Q: The target is a TNase-like domain-containing protein from Tetrabaena socialis.

Target sequence: MDPSAWTAWTTSTTPHFSVADLRCWARLLDVHDGDTIAVAAEVLPGHTYQLRIRLAGIDAPEMSRVNVSAEDARRRLVGLLAPTVQVNTTAHMTRGEMQRALQADVNLVFIKCMQMDKYGRVLAHVARGPDEEHVQDILLREGHARAYDGGTRIS

Starting minibinder: SEEEARRRRRERIRRMREILRSVRRALEGNPEFLEEMEKLLEEIERMIERIFESNDFSAEAYRKVYAHFKILYAAVYERLPEEVRRQFREFFRS

This is the structural model for those sequences.
Amino acid sequence: MDPSAWTAWTTSTTPHFSVADLRCWARLLDVHDGDTIAVAAEVLPGHTYQLRIRLAGIDAPEMSRVNVSAEDARRRLVGLLAPTVQVNTTAHMTRGEMQRALQADVNLVFIKCMQMDKYGRVLAHVARGPDEEHVQDILLREGHARAYDGGTRIS
Amino acid sequence: SEEEARRRRRERIRRMREILRSVRRALEGNPEFLEEMEKLLEEIERMIERIFESNDFSAEAYRKVYAHFKILYAAVYERLPEEVRRQFREFFRS
Repeated sequence: MDPSAWTAWTTSTTPHFSVADLRCWARLLDVHDGDTIAVAAEVLPGHTYQLRIRLAGIDAPEMSRVNVSAEDARRRLVGLLAPTVQVNTTAHMTRGEMQRALQADVNLVFIKCMQMDKYGRVLAHVARGPDEEHVQDILLREGHARAYDGGTRIS
Repeated sequence: SEEEARRRRRERIRRMREILRSVRRALEGNPEFLEEMEKLLEEIERMIERIFESNDFSAEAYRKVYAHFKILYAAVYERLPEEVRRQFREFFRS
């Protein structure tokens, strides 16, 4: 190993890790709520990672104890991304139940990654294909989410 | 109703078959890639054939063929002309 190879890597010459501008098909692994999902994506050639995805530009109702709007948003997002998956329309699906339902068959989505947020999620646009409408826009239009610009909630 | 759902699934599987024919025609100009895709195409076609022959338009049968169909789309997307991409988009939106 040539030790001088390491001297080229300085704070000014070495970029921070980023998945920004990654555009790829990914396997849907979980739908946590109306604006947060998990996917399996090939981030580097031959290397697939689980990514926590935050749907950019929107804010869905929080999954609080008694929140019908949050359950409706989550179910709608599942219906958009995994339309063959049968969801419980009257009871909350646990994380384990949702993950098992999504494991039964492959459900592919298309992600267009942006920066990571302060919680370690990848901000992204998510669609049913590379040239399909972003599901964020569908959720906004249908009233399941409201616009969110990173600092001010817009109802 | 379940009868309406089965009828809808039958129509969507018929649409899949039409789109598969469009995919094969579109890929005729790229025989090496078509050869690479042949196993997947045949698998989907056989799944569809079995569904029609057995009249099994159950949610389970549909879910399996749908998953393979989506995998095909992801695999061929970059090689498809816009006309065929549009057929897939219309299918997934409906």

A: All structures and binding effects discussed here are computed, not measured in a laboratory.

Q: The first step combines Y62S, A74V and Y77H in binder helix 3, where the original residues touch target T84, W25 and P130, respectively. Will the target be bound less tightly?

A: Yes, far less tightly in the prediction, so the starting design remains the reference, meaning the best design so far. No reliable binding arrangement emerges. Replacing the tyrosines may remove useful surface, and valine may crowd target W25, but these effects cannot be separated.

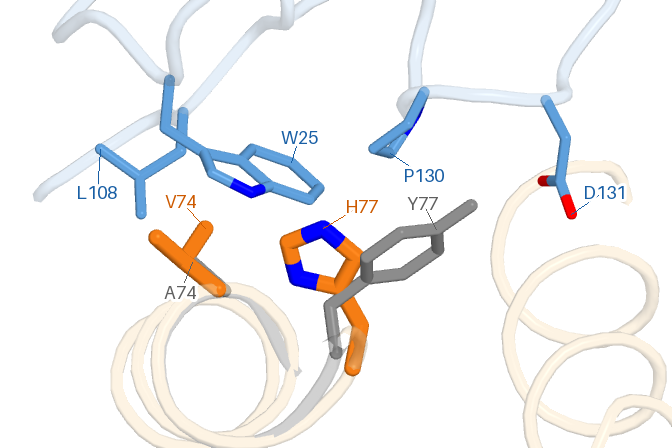
Y77H and A74V overlaid on the reference pose near target W25 and P130, with old side chains gray, new ones orange and target residues blue. Throughout, dashed lines are the polar contacts of just the one model drawn; the description keeps to bonds found in a majority of the models.

Q: Binder K70, in helix 3, lies against target W25 and L108 and hydrogen-bonds to the backbones of L108 and R128. How does K70Q compare with the reference?

A: It probably matches the reference, so K70 stays. Glutamine keeps the target L108 contacts but loses W25 and R128. A new contact between binder A67 and target V106 may compensate.

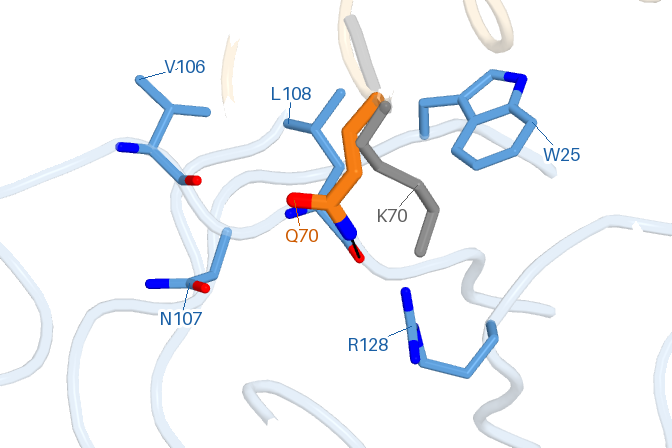
K70Q with target W25, V106, L108 and R128.

Q: Binder R93, in helix 4, forms a salt bridge with target E132. What does R93E do to affinity?

A: Predicted affinity increases, and this becomes the reference. Glutamate rests against target E132 and hydrogen-bonds to the E133 backbone. Binder Y73 gains packing and a hydrogen bond with target E132, while binder R89 loses its salt bridge to target D131. The new bonds may outweigh the lost charge pairs, which often contribute little when exposed to water.

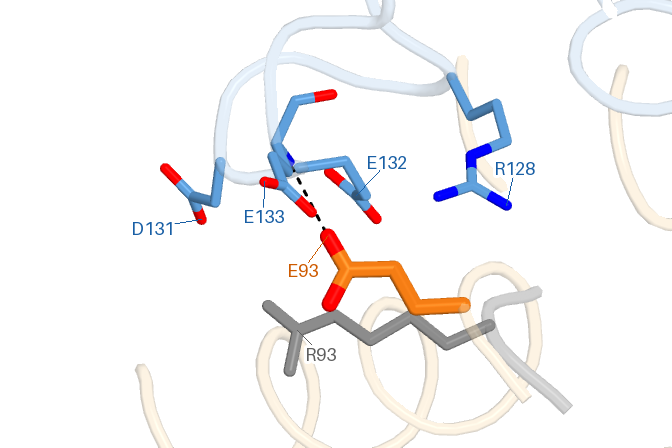
R93E with target D131, E132 and E133.

Q: Binder R63 touches target T84 and forms a salt bridge with D105, while binder R85 and F88 only graze target D131 and E132. Do R63Q, R85K and F88L together give the target a stronger partner?

A: No, a much weaker one is predicted, and the model finds no dependable placement for it. Losing the charge pair with target D105 is a plausible cause, though the other substitutions may contribute.

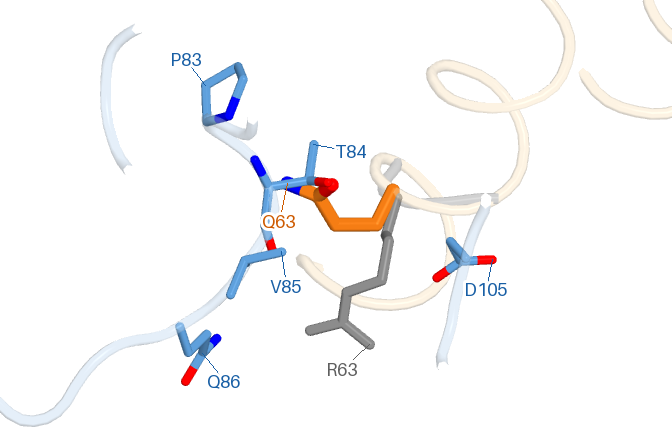
R63Q overlaid on the reference pose near target T84 and D105.

Q: Binder G29, in helix 1, has no consistent contact with the target. Will binding be less tight after G29A?

A: No, it is predicted to be tighter, and A29 is carried forward. Alanine makes no lasting contact either, so the interface does not explain the gain. It favors helices more than glycine does and may steady the binder's fold.

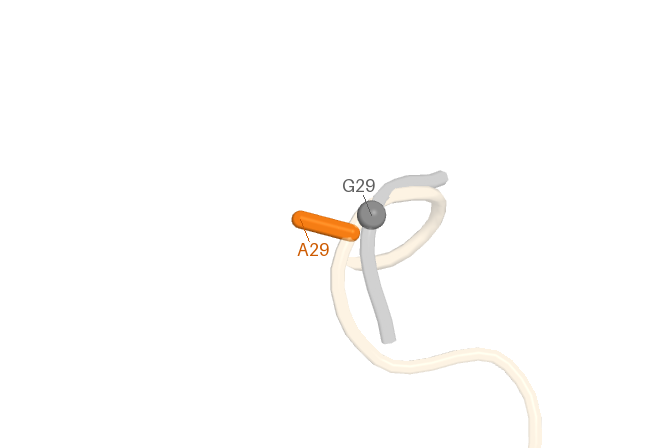
G29A, with no target residue close enough to draw.

Q: Binder Y62 touches target T84, binder R89 touches target D131 and E132, and binder E93 meets target E132 and the E133 backbone. How does combining Y62F, R89Y and E93D affect the design?

A: It probably underperforms the reference by a wide margin. Phenylalanine still touches target T84, but tyrosine keeps only E132, and aspartate trades its predecessor's contacts for a salt bridge with target R128. A poorer hold on the target's D131–E133 loop may be responsible, though no single substitution can be blamed.

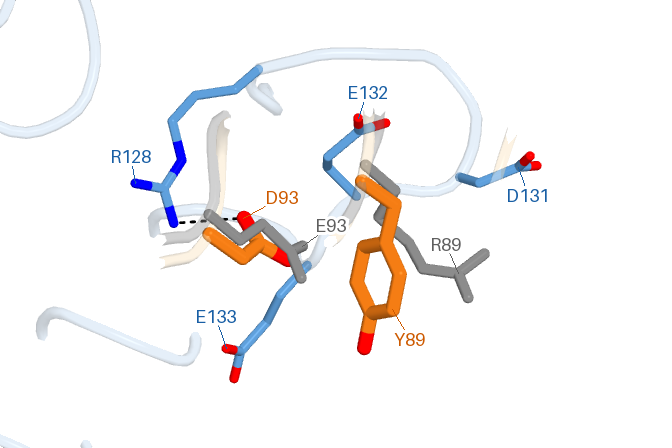
E93D and R89Y with target R128, D131, E132 and E133.

Q: In the current reference, binder K70 still contacts target W25, L108 and R128. What is the effect of K70Q on affinity here?

A: Computed affinity decreases sharply, so lysine stays. Glutamine keeps both backbone hydrogen bonds but loses target W25. Binder Y62 also loses target T84, and binder R63 leaves target D105 for P83 and Q86. The same substitution is neutral in the starting design, so its cost seems to depend on how the surrounding interface settles.

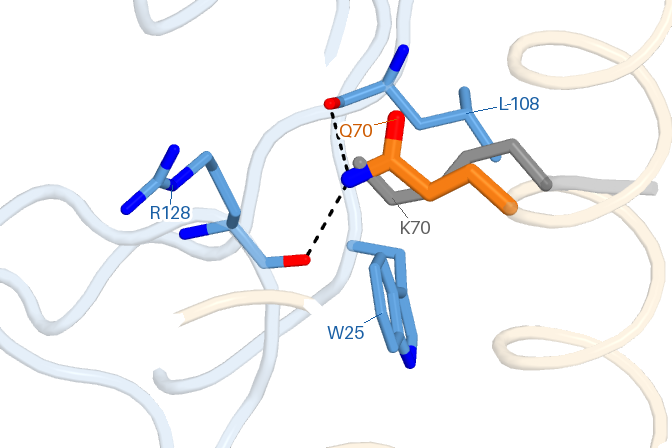
K70Q with target W25, L108 and R128.

Q: Binder E93 sits against target E132 and bonds to the E133 backbone. Could you check whether reverting it with E93R makes a stronger partner?

A: No, the modelled partner is far weaker. Salt bridges return between binder R93 and target E132 and between binder R89 and target D131. However, the bond to target E133 disappears, as do binder Y73's contacts with target E132. This suggests that the hydrogen bonds matter more here than opposite charges.

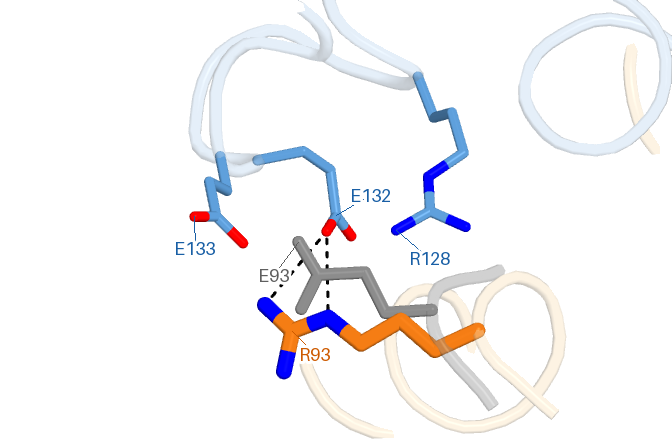
E93R with target R128, E132 and E133.

Q: Binder A74, in helix 3, rests on target W25. Will the target be bound less tightly after A74R?

A: Yes, much looser binding is expected, with no trustworthy pose to inspect. Arginine is probably too bulky for a spot where a methyl group meets the tryptophan ring. That would also fit the earlier combination containing A74V.

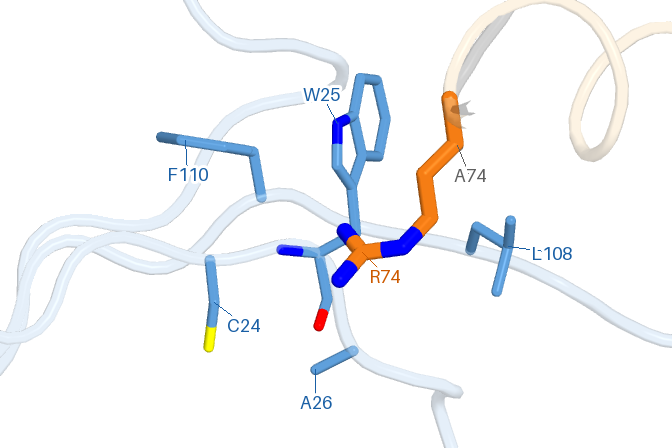
A74R overlaid on the reference pose near target W25, L108 and F110.

Q: Binder R89, in helix 4, lies along target D131 and E132. How does R89Q compare with the reference?

A: It probably falls far short, and its position on the target is uncertain. Glutamine is shorter and uncharged, so it may lack both the reach and the general attraction that arginine offers this acidic loop.

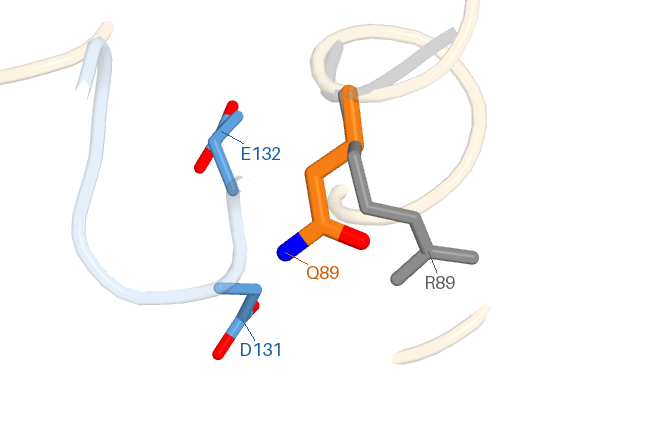
R89Q overlaid on the reference pose near target D131 and E132.

Q: R89H replaces that same arginine beside target D131 and E132. What happens to affinity?

A: Predicted affinity drops steeply, so R89 is retained. Histidine touches and hydrogen-bonds to target E132 but misses D131. Binder Y73 loses its packing against target E132, and binder E93 comes near the like-charged target E133. Again, a shorter, mostly neutral side chain seems a poor stand-in for arginine.

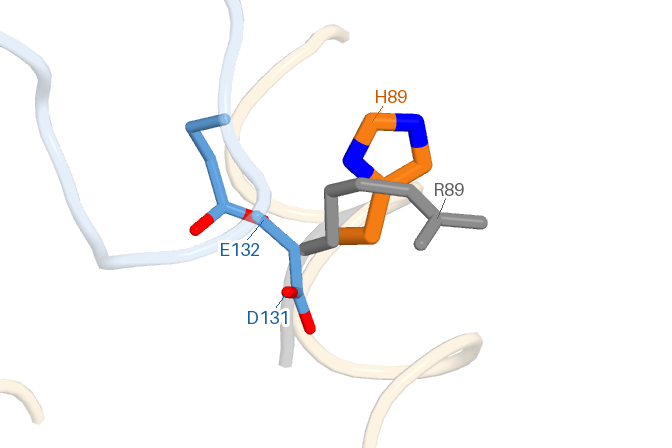
R89H with target D131 and E132.

Q: Binder K64, in helix 3, only brushes target D105. Does K64Y give the target a stronger partner?

A: No, a far weaker one by prediction, with no convincing binding arrangement. So light a contact does not explain the loss. The positive charge may help near target D105, or the aromatic ring may fit poorly.

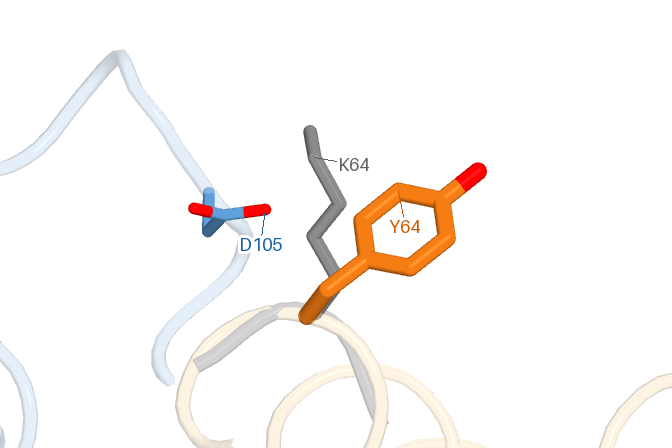
K64Y overlaid on the reference pose near target D105.

Q: Binder F52 in helix 2 and E83 in helix 4 make no regular target contact, while binder A67 in helix 3 just reaches target D105 and V106. Will F52E, A67S and E83S together loosen binding?

A: No, modelled binding is tighter, and all three enter the reference. Binder S67 hydrogen-bonds to the backbone of target V106, while binder E52 and S83 have no persistent contacts. A small hydroxyl reaching the backbone could explain the gain, but the other substitutions may also help through the fold or surface charge.

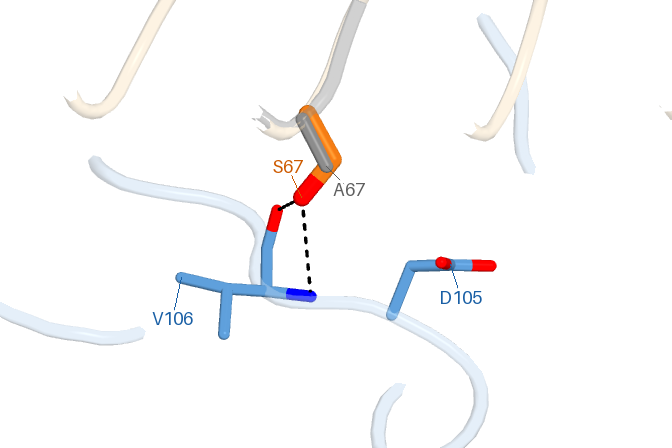
A67S with target D105 and V106.

Q: Binder K70 touches target W25 and bonds to the L108 and R128 backbones. Binder Y73 touches target W25 and bonds to E132, which binder F88 grazes. How does the design fare with K70N, Y73R and F88L?

A: It probably underperforms the reference. Asparagine touches target L108 without either backbone bond, and leucine makes no consistent contact. Arginine keeps target W25, bonds to the R128 backbone and forms a salt bridge with E132. Meanwhile, binder F92 and E93 lose their bonds to target R128 and E133, and binder E93 sits close to the negative charge of target E132. The lost hydrogen bonds may outweigh the gains.

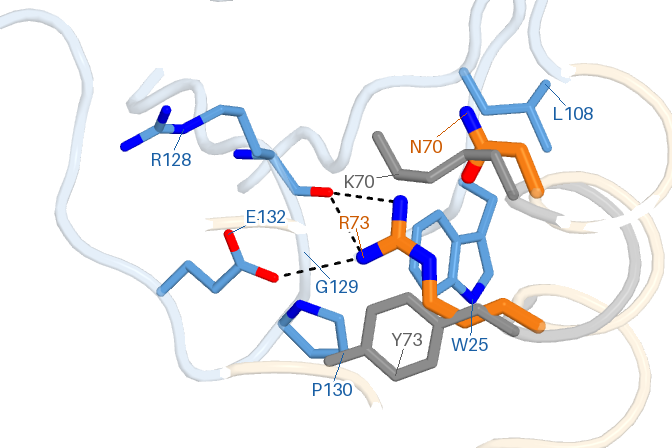
Y73R and K70N with target W25, L108, R128 and E132.

Q: Binder R63 contacts target T84 and D105, binder Y73 contacts target W25 and E132, and binder R85 skims target D131. How do R63E, Y73F and R85F together affect affinity?

A: Expected affinity decreases greatly, and no pose is reliable enough to show new contacts. Glutamate could repel target D105, and phenylalanine lacks the hydroxyl that bonds to target E132. Neither effect can be separated from that of R85F.

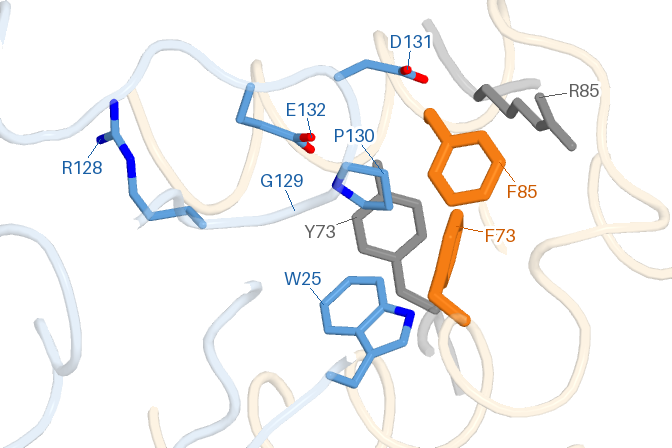
Y73F and R85F overlaid on the reference pose near target W25, D131 and E132.

Q: Which design is best overall?

A: The one carrying G29A, F52E, A67S, E83S and R93E. It is predicted to be far better than the start, and its interface is modelled with confidence.

Final sequence: SEEEARRRRRERIRRMREILRSVRRALEANPEFLEEMEKLLEEIERMIERIEESNDFSAEAYRKVYSHFKILYAAVYERLPESVRRQFREFFES

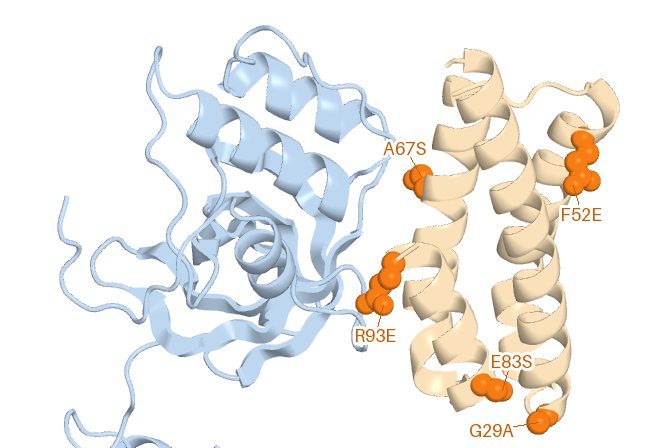
The final complex, with the target pale blue, the binder pale orange and side chains that differ from the start as orange spheres.

Q: What does this target want from a binder?

A: The predictions favor an interface carried by binder helices 3 and 4. In helix 3, aromatic Y62 and Y66 cover the target's P83–T84 patch, positive R63 pairs with target D105, and small, polar S67 and hydrophobic I71 meet target V106. Binder K70, Y73 and a small A74 gather around target W25. The long lysine also reaches the target backbone at L108 and R128, while binder tyrosines Y73 and Y77 hydrogen-bond to target E132 and D131.

In helix 4, they favor a long, positive R89 beside the target's acidic loop, F92 with its backbone bonded to target R128, and E93 reaching the backbone of target E133. Away from the interface, they prefer alanine to glycine at binder position 29.

They disfavor bulk at binder position 74, tyrosine at 64, shorter side chains at 70 and 89, and arginine at 93. Removing the positive charge at 63 also looks risky, though that evidence comes only from combined substitutions. Around the target's acidic loop, the predictions favor keeping backbone hydrogen bonds over trading them for salt bridges.